The target is a bacterial DUF433 domain-containing protein.

Target sequence: MTVLKSLDEKVYMRSLVTEIINGESYSYYPLGQYVVRAMGVCGDRPTFKYTRIEIAGVMERLAKGENVESIVLGFRGRVSREAIAEAIQVVTTHFLESLPILSAA

Starting antibody Fv, numbered sequentially along each chain: VH: QVQLQESGPGLVKPSETLSLTCTVSGFSLSGYDLHWVRQAPGKGLEWLGVIDYGGDTYYNTPFTSRLTISVDTSKNQFSLKLSSVTAADTAVYYCARDGFRNNYHWGQGTLVTVSS VL: EIVLTQSPDFQSVTPKEKVTITCRASQSVGYSLHWYQQKPDQSPKLLIKHANELESGIPSRFSGSGSGTDFTLTINSLEAEDAATYYCQQDYNDLWTFGQGTKLEIK

In silico complex, binder last:
């Protein structure tokens, strides 16, 4: 319990990155190259870097059968195919890492 | 304090070009999407277009042939030009900024009347 | 183009009553739907962002709900100062559209 929480915090607590964009700070925790949790953006929920486009929203569109090309065109290149592929991998990886070890108890 | 202020002539003759400037203070124009919206008397809000932080412009379909949005970062200003105006272009014109940090700010609006 | 249709266009209401305004999008906008209040001779004021997030400084009697194509703005216990025109706005692909507006008057 306590050890697992500490390990998850250390793995998940990558360094906060701060970039200065046009004289103002943009601070975020990277989840990948394209996917971040930016402070003060969309309630700190995961978004694509430099956007207010939430990962969850794109996942919902994919789940409803919308193809990647349509999503990319709809955002006019603010979200790339590569970014969407990364988002899927990030979600999948974090989900798998969060699974408890099964026991026959 | 973030402020946006529209300025320009209040009266424009039909067939001429409507030209407005939005002067900003309290923030740098770079890093924000910059929008123009208008509202005809007694009517609703109508989005005209945007110049994004990368400098690309996107215009609402009815305005594609008449509208130009530009930015001058050295003056902290961005501008709207709407050519070939008619009485239907009489409206209050608003500038607004939109940033990926969820901070919308609007100007006070300026009335432009198109009349002979 | 994503069209937003509000209902009703106009409503006359008694103070303290619950008011519901709807916004329907012509295609899914996910949670990228925002609500504005506009009083005469004033700029629009953001009330609700991302369908259901109350903007800082806005009274808790305002709330929003919905996702995809159907959205609702609710005012619980209307106050006299809430007489205004309300607009929904989407920015799903960073291009804006507005609903036609709903005017609320106090009886």
């Amino acid at each position: 319990m306590t050890v697992l929480k500490s390990l998850d915090e250390k793995v998940y607590m990558r360094s906060l990155v701060t970039e200065i964009i046009n004289g103002e700070s943009y601070s975020y925790y990277p989840l990948g190259q394209y996917v971040v949790r930016a402070m003060g953006v969309c309630g700190d929920r995961p978004t694509f870097k430099y956007t207010r486009i939430e990962i969850a929203g794109v996942m919902e569109r994919l789940a409803k059968g919308e193809n990647v090309e349509s999503i990319v065109l709809g955002f006019r290149g603010r979200v790339s195919r590569e970014a969407i592929a990364e988002a899927i991998q990030v979600v999948t990886t974090h989900f798998l890492e969060s699974l408890p070890i099964l026991s026959a108890a | 304090q973030v402020q946006l202020q529209e300025s320009g002539p209040g009266l424009v003759k039909p067939s001429e070009t409507l030209s407005l400037t939005c002067t900003v203070s309290g923030f740098s124009l770079s890093g924000y999407d910059l929008h123009w919206v208008r509202q005809a008397p007694g009517k609703g809000l109508e989005w005209l277009g945007v110049i994004d932080y990368g400098g690309d412009t996107y215009y609402n379909t009815p305005f594609t042939s008449r509208l130009t949005i530009s930015v001058d970062t050295s003056k902290n200003q961005f501008s709207l030009k709407l050519s070939s105006v008619t009485a239907a272009d009489t409206a209050v014109y608003y500038c607004a900024r939109d940033g990926f940090r969820n901070n919308y700010h609007w100007g006070q609006g300026t009335l432009v009347t198109v009349s002979s | 183009e994503i069209v937003l249709t509000q209902s009703p266009d106009f409503q006359s209401v008694t103070p303290k009553e619950k008011v519901t305004i709807t916004c329907r999008a012509s295609q899914s906008v996910g949670y990228s739907l925002h609500w504005y209040q506009q009083k005469p001779d004033q700029s629009p004021k953001l009330l609700i962002k991302h369908a259901n997030e109350l903007e800082s400084g806005i009274p808790s009697r305002f709330s929003g709900s919905g996702s995809g194509t159907d959205f609702t703005l609710t005012i619980n216990s209307l106050e006299a100062e809430d007489a205004a025109t309300y607009y929904c706005q989407q920015d799903y692909n960073d291009l804006w559209t507005f609903g036609q507006g709903t005017k609320l008057e106090i009886k």

All structures and binding effects described here come from computation, and none has been measured.

## Step 1: Heavy-chain 58 and 98

With tryptophan in place of heavy-chain Tyr58 and glycine in place of heavy-chain Asp98, the design ranks about level with the start. The larger ring rests against target Arg76 just as tyrosine does. Glycine gives up the salt bridge to target Arg52, with no evident net cost. The starting antibody remains the working design.

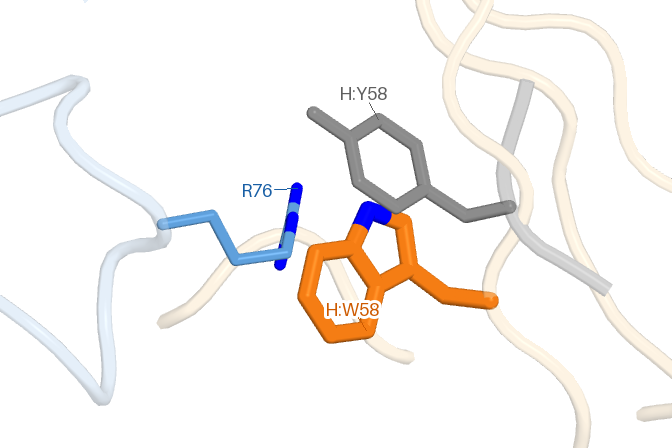
Tryptophan in place of heavy-chain Tyr58 beside target Arg76, with the old side chain gray, the new one orange and the target blue. Here and below, any dashes link polar atoms that lie close in one sampled model; only those that persist from model to model count as bonds in the text.

## Step 2: Heavy-chain 100, light-chain 95

Leucine in place of heavy-chain Phe100 and tyrosine in place of light-chain Leu95 leave the ranking about the same. Leucine keeps the packing against target Tyr26, Tyr50 and Thr51, but not Arg52. Tyrosine adds a hydrogen bond to target Arg76, while light-chain Asn93 loses its backbone bond there and heavy-chain Asp52 loses its salt bridge to target Arg78. Gains and losses may cancel, and neither mutation is kept.

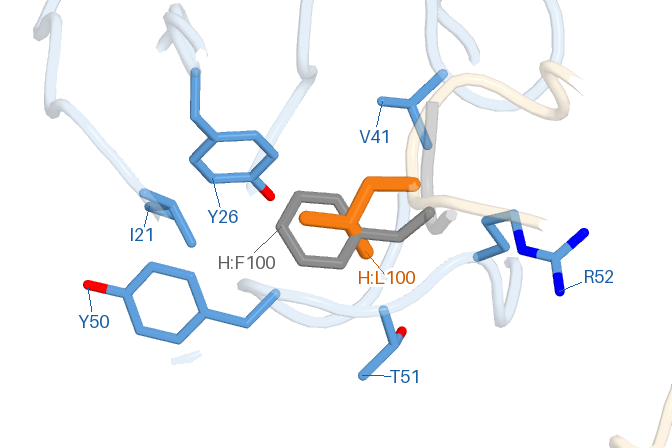
Leucine in place of heavy-chain Phe100, with target Tyr26, Tyr50 and Thr51.

## Step 3: Heavy-chain 98 and 100

Glutamine in place of both heavy-chain Asp98 and Phe100 makes the modelled interaction weaker, so the pair is dropped. The complex cannot be placed reliably. Since Asp98 seems dispensable in step 1, the likelier problem is a polar amide where phenylalanine lay against the target's tyrosines.

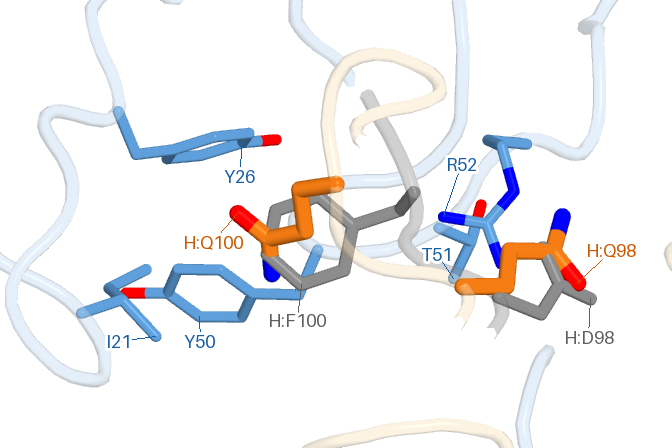
Glutamines in place of heavy-chain Asp98 and Phe100, near target Tyr26, Tyr50 and Arg52.

## Step 4: Heavy-chain 33 and 101

Asparagine in place of heavy-chain Asp33 and lysine in place of heavy-chain Arg101 hardly move the ranking. Neutral asparagine loses the salt bridge to target Arg78 and only grazes it. Lysine, still positive, preserves the bridge to target Glu24 but loses the contact with Val41. The working design stands.

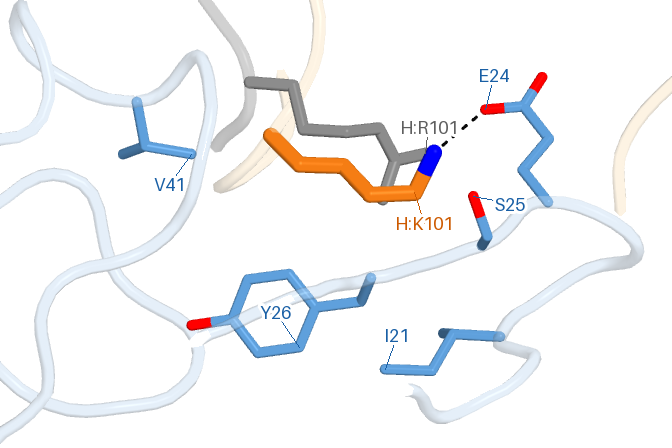
Lysine in place of heavy-chain Arg101, with target Glu24 and Val41.

## Step 5: Heavy-chain 28 and 100

Aspartate in place of heavy-chain Ser28, with methionine in place of heavy-chain Phe100, gives a comparable ranking and is not adopted. Serine's faint contact with target Asn22 disappears. Methionine still meets target Tyr26 and Tyr50, though not Thr51 or Arg52, suggesting that hydrophobic contact with the tyrosines is this position's main job.

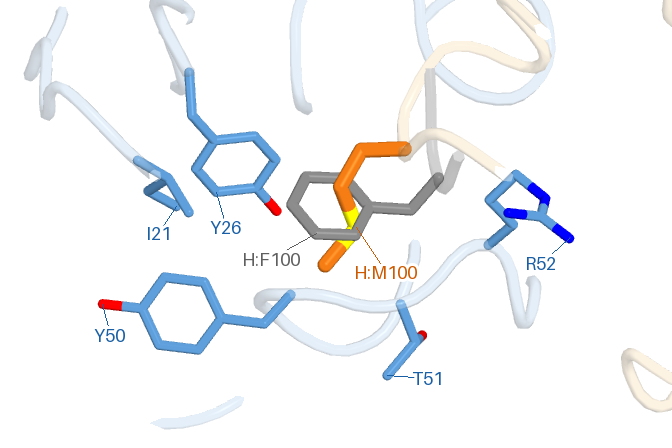
Methionine in place of heavy-chain Phe100, beside target Tyr26 and Tyr50.

## Step 6: Heavy-chain 30 and 102

With threonine in place of heavy-chain Ser30 and serine in place of heavy-chain Asn102, the modelled interaction holds steady. The hydrogen bond from position 30 to target Asn22 uses the backbone and survives the swap. The shorter serine at 102 loses contact with target Arg52. Neither goes forward.

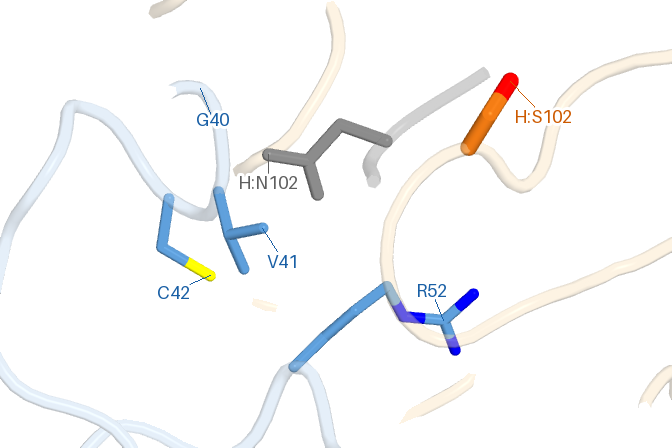
Serine in place of heavy-chain Asn102, near target Cys42 and Arg52.

## Step 7: Heavy-chain 100, light-chain 92

Tryptophan in place of heavy-chain Phe100 and valine in place of light-chain Tyr92 roughly tie with the working design, which stays. Tryptophan trades target Arg52 for Ile21, and heavy-chain Arg101 picks up target Gly40. Valine loses tyrosine's hold on target Arg61 and merely brushes Phe75. Added bulk at one site may offset its removal at the other.

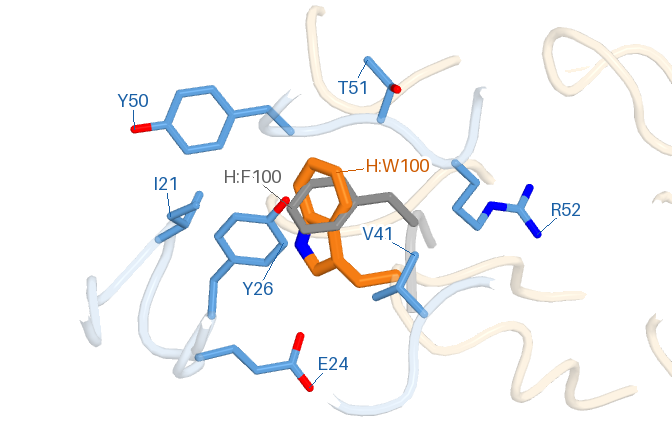
Tryptophan in place of heavy-chain Phe100, with target Ile21, Tyr26 and Tyr50.

## Step 8: Heavy-chain 27 and 31

Tyrosine in place of heavy-chain Phe27 and glutamine in place of heavy-chain Gly31 make no real difference to the ranking, and are set aside. Beforehand, Phe27 has no lasting contact and Gly31 only skims target Asn22. The new structure is too uncertain to interpret.

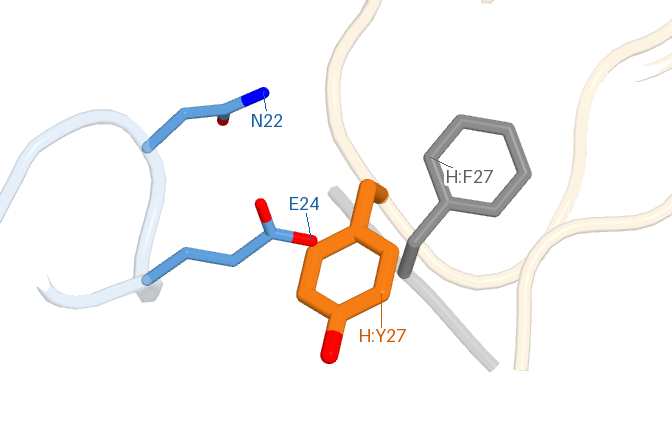
Tyrosine in place of heavy-chain Phe27, near target Asn22 and Glu24.

## Step 9: Heavy-chain 27 and 101

Pairing tyrosine in place of heavy-chain Phe27 with phenylalanine in place of heavy-chain Arg101 leaves the modelled interaction much as it was. Tyrosine reaches target Asn22 and Gly23. Phenylalanine forfeits the salt bridge to target Glu24 but lies against Ser25, Tyr26 and Val41, while heavy-chain Asn102 gains a hydrogen bond to target Arg52. These contacts may compensate for the lost charge pair. Neither mutation is retained.

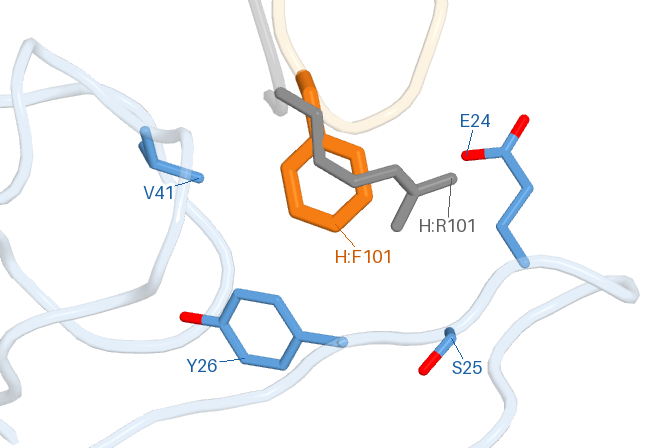
Phenylalanine in place of heavy-chain Arg101, with target Glu24, Ser25, Tyr26 and Val41.

## Step 10: Heavy-chain 100, light-chain 92

With leucine in place of heavy-chain Phe100 and phenylalanine in place of light-chain Tyr92, the design ranks higher and becomes the working design. Leucine again covers target Tyr26, Tyr50 and Thr51. Without its hydroxyl, the ring at 92 loses the hydrogen bond to target Arg61 but packs against Ile53 and Gly57 as well as Arg61 and Phe75. Light-chain Ser28 also gains a hydrogen bond to target Glu60. The wider nonpolar contact is a plausible explanation, though neither mutation is tested alone.

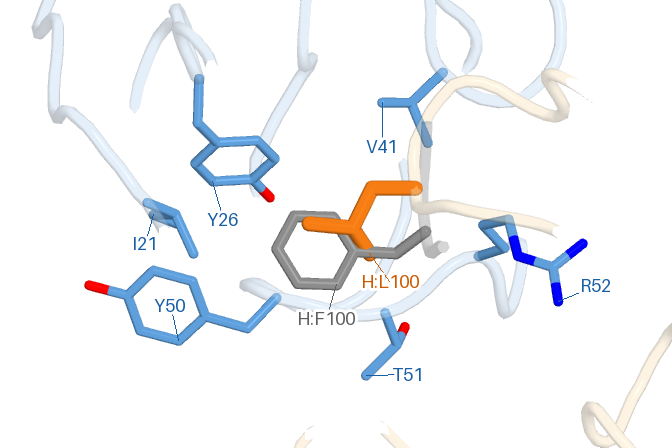
Leucine in place of heavy-chain Phe100, among target Tyr26, Tyr50 and Thr51.

## Step 11: Heavy-chain 53 and 99

Tryptophan in place of heavy-chain Tyr53 and isoleucine in place of heavy-chain Gly99 make the modelled interaction far weaker, and are discarded. In the working design, Tyr53 hydrogen-bonds to the backbone of target Tyr50, and the Gly99 backbone bonds to target Arg52. A larger ring or a branched side chain could disturb these bonds, but there is no dependable structure to check.

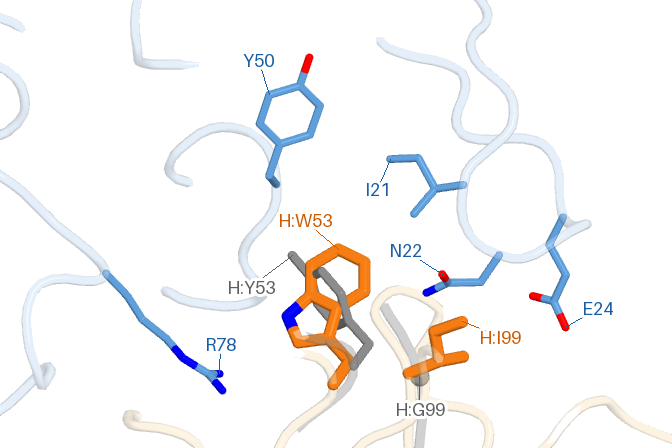
Tryptophan and isoleucine in place of heavy-chain Tyr53 and Gly99, near target Glu24, Tyr50 and Arg78.

## Step 12: Heavy-chain 58 and 101

Arginine in place of heavy-chain Tyr58, with threonine in place of heavy-chain Arg101, ranks lower and is dropped. The original residues touch target Arg76 and Gly40, respectively, and the new arrangement is uncertain. Repulsion from target Arg76 or threonine's short reach could be responsible.

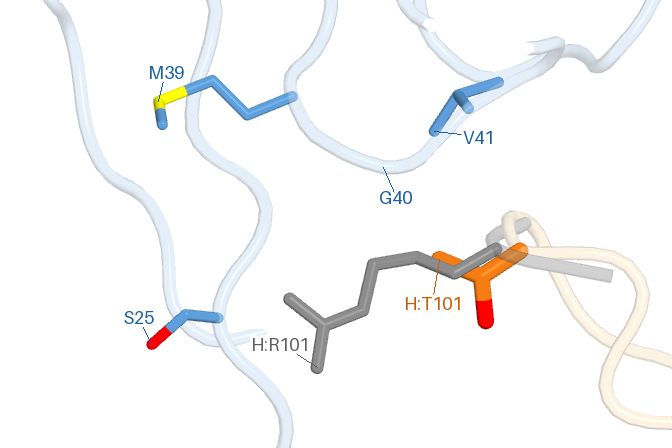
Threonine in place of heavy-chain Arg101, near target Gly40 and Val41.

## Step 13: Heavy-chain 100, light-chain 95

Given lysine in place of heavy-chain Leu100 and isoleucine in place of light-chain Leu95, the design ranks far lower, so both leucines stay. No trustworthy pose emerges. Lysine plausibly brings an unwelcome charge to the target's Tyr26 and Tyr50 patch, close to Arg52, although isoleucine might also upset the packing against target Arg76.

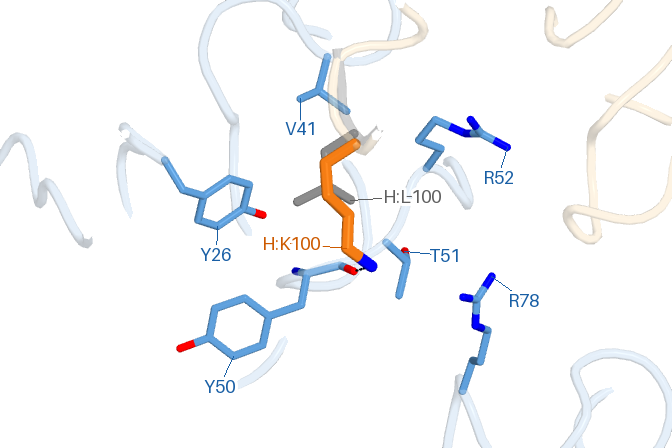
Lysine in place of heavy-chain Leu100, with target Tyr26, Tyr50 and Arg52.

## Step 14: Heavy-chain 33 and 58

Asparagine in place of heavy-chain Asp33 and phenylalanine in place of heavy-chain Tyr58 leave the ranking essentially unchanged. Asparagine loses the salt bridge to target Arg78 and just brushes Arg52, while phenylalanine still rests on target Arg76. Neither that bridge nor the tyrosine hydroxyl appears essential. The working design stands.

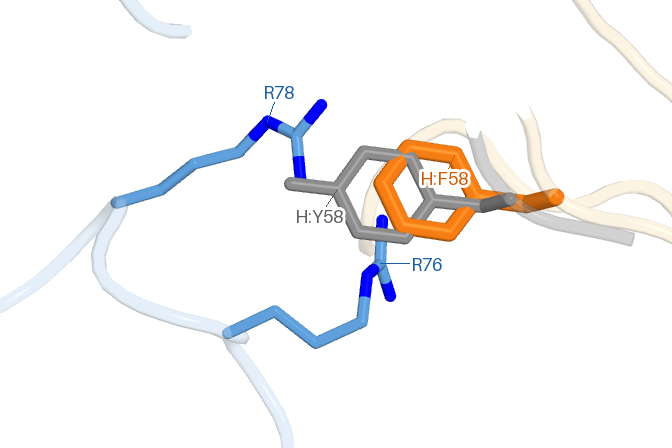
Phenylalanine in place of heavy-chain Tyr58, beside target Arg76 and Arg78.

## Step 15: Heavy-chain 99, light-chain 27

With glutamine in place of heavy-chain Gly99 and tyrosine in place of light-chain Gln27, the modelled interaction gets weaker, and neither is kept. Position 99 retains its backbone bond to target Arg52, and heavy-chain Asn102 gains a hydrogen bond to the backbone of target Cys42. Tyrosine, however, loses the hydrogen bond and packing with target Arg61, only grazing it and Glu66. That loss may explain the decline, though a cost at 99 cannot be excluded.

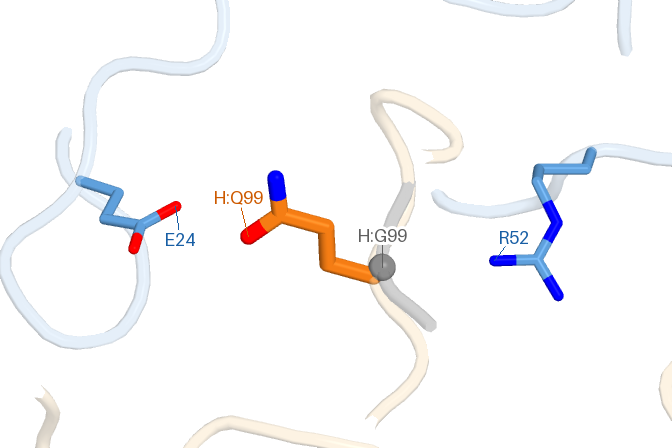
Glutamine in place of heavy-chain Gly99, with target Glu24 and Arg52.

## Step 16: Light-chain 31 and 93

Histidine in place of light-chain Tyr31 and aspartate in place of light-chain Asn93 make the modelled interaction stronger, and both join the working design. Where tyrosine only leans on target Arg45, histidine also hydrogen-bonds to it and makes a backbone bond to target Glu54. Aspartate keeps asparagine's contacts with target Phe75 and Arg76, and its charge may suit this arginine-rich surface. Either mutation could help, despite heavy-chain Asp52 losing its salt bridge to target Arg78.

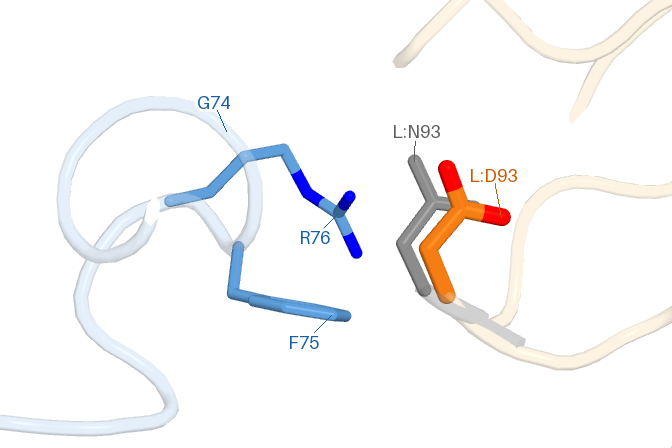
Aspartate in place of light-chain Asn93, beside target Gly74, Phe75 and Arg76.

## Step 17: Heavy-chain 99, light-chain 30

Asparagine in place of heavy-chain Gly99, with alanine in place of light-chain Gly30, ranks higher and is carried forward. Asparagine preserves the backbone bond to target Arg52. Whereas Gly30 scarcely reaches target Gly57, alanine settles against target Glu54, as light-chain His31 now does too. Light-chain Glu53 loses its salt bridge to target Arg45. Closer packing may account for the gain, and replacing glycines may also steady the loops.

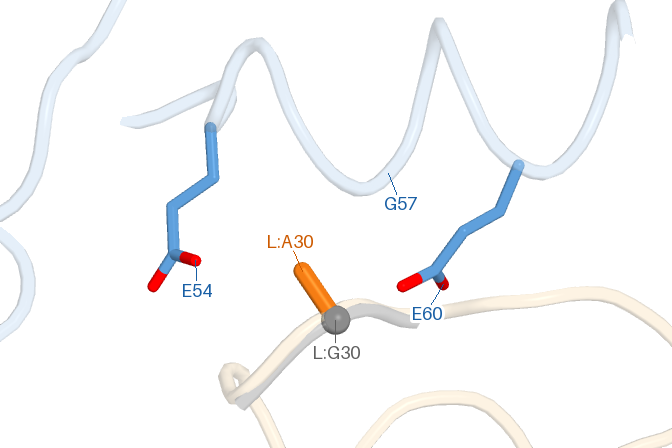
Alanine in place of light-chain Gly30, near target Glu54, Gly57 and Glu60.

## The resulting design

The best design comes from step 17 and ranks far higher than the start. It carries heavy-chain Asn99 and Leu100, with light-chain Ala30, His31, Phe92 and Asp93.

Final sequence: VH: QVQLQESGPGLVKPSETLSLTCTVSGFSLSGYDLHWVRQAPGKGLEWLGVIDYGGDTYYNTPFTSRLTISVDTSKNQFSLKLSSVTAADTAVYYCARDNLRNNYHWGQGTLVTVSS VL: EIVLTQSPDFQSVTPKEKVTITCRASQSVAHSLHWYQQKPDQSPKLLIKHANELESGIPSRFSGSGSGTDFTLTINSLEAEDAATYYCQQDFDDLWTFGQGTKLEIK

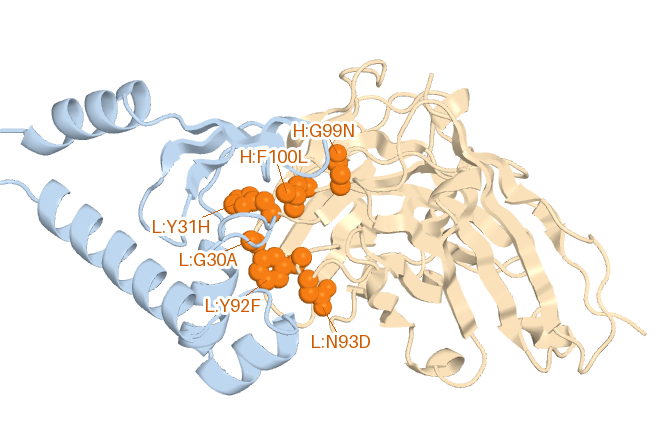
The final complex, with the target pale blue, the antibody pale orange and the mutated side chains as orange spheres.

The predictions favor hydrophobic side chains at two sites. Heavy-chain 100 faces target Tyr26, Tyr50 and Thr51, where leucine, methionine and the aromatic phenylalanine and tryptophan all appear acceptable. At light-chain 92, phenylalanine spans the target surface from Ile53 to Phe75. Nearby, they favor a small side chain at light-chain 30 against target Glu54, and polar residues at light-chain 27, 28 and 31 facing target Arg61, Glu60 and Arg45.

In the confidently modelled final complex, target Arg52 pairs with aspartates at heavy-chain 98 and light-chain 91 and 94, the last also engaging target Arg78. Heavy-chain Tyr58 and light-chain Leu95 cover target Arg76. Not every salt bridge seems necessary, since several disappear without lowering the ranking.

The predictions argue against polar or charged residues at heavy-chain 100. They also suggest caution with arginine at heavy-chain 58, threonine at 101, tryptophan at 53, isoleucine or glutamine at 99, and tyrosine at light-chain 27. Every mutation comes paired with another, so these single-position preferences remain inferences.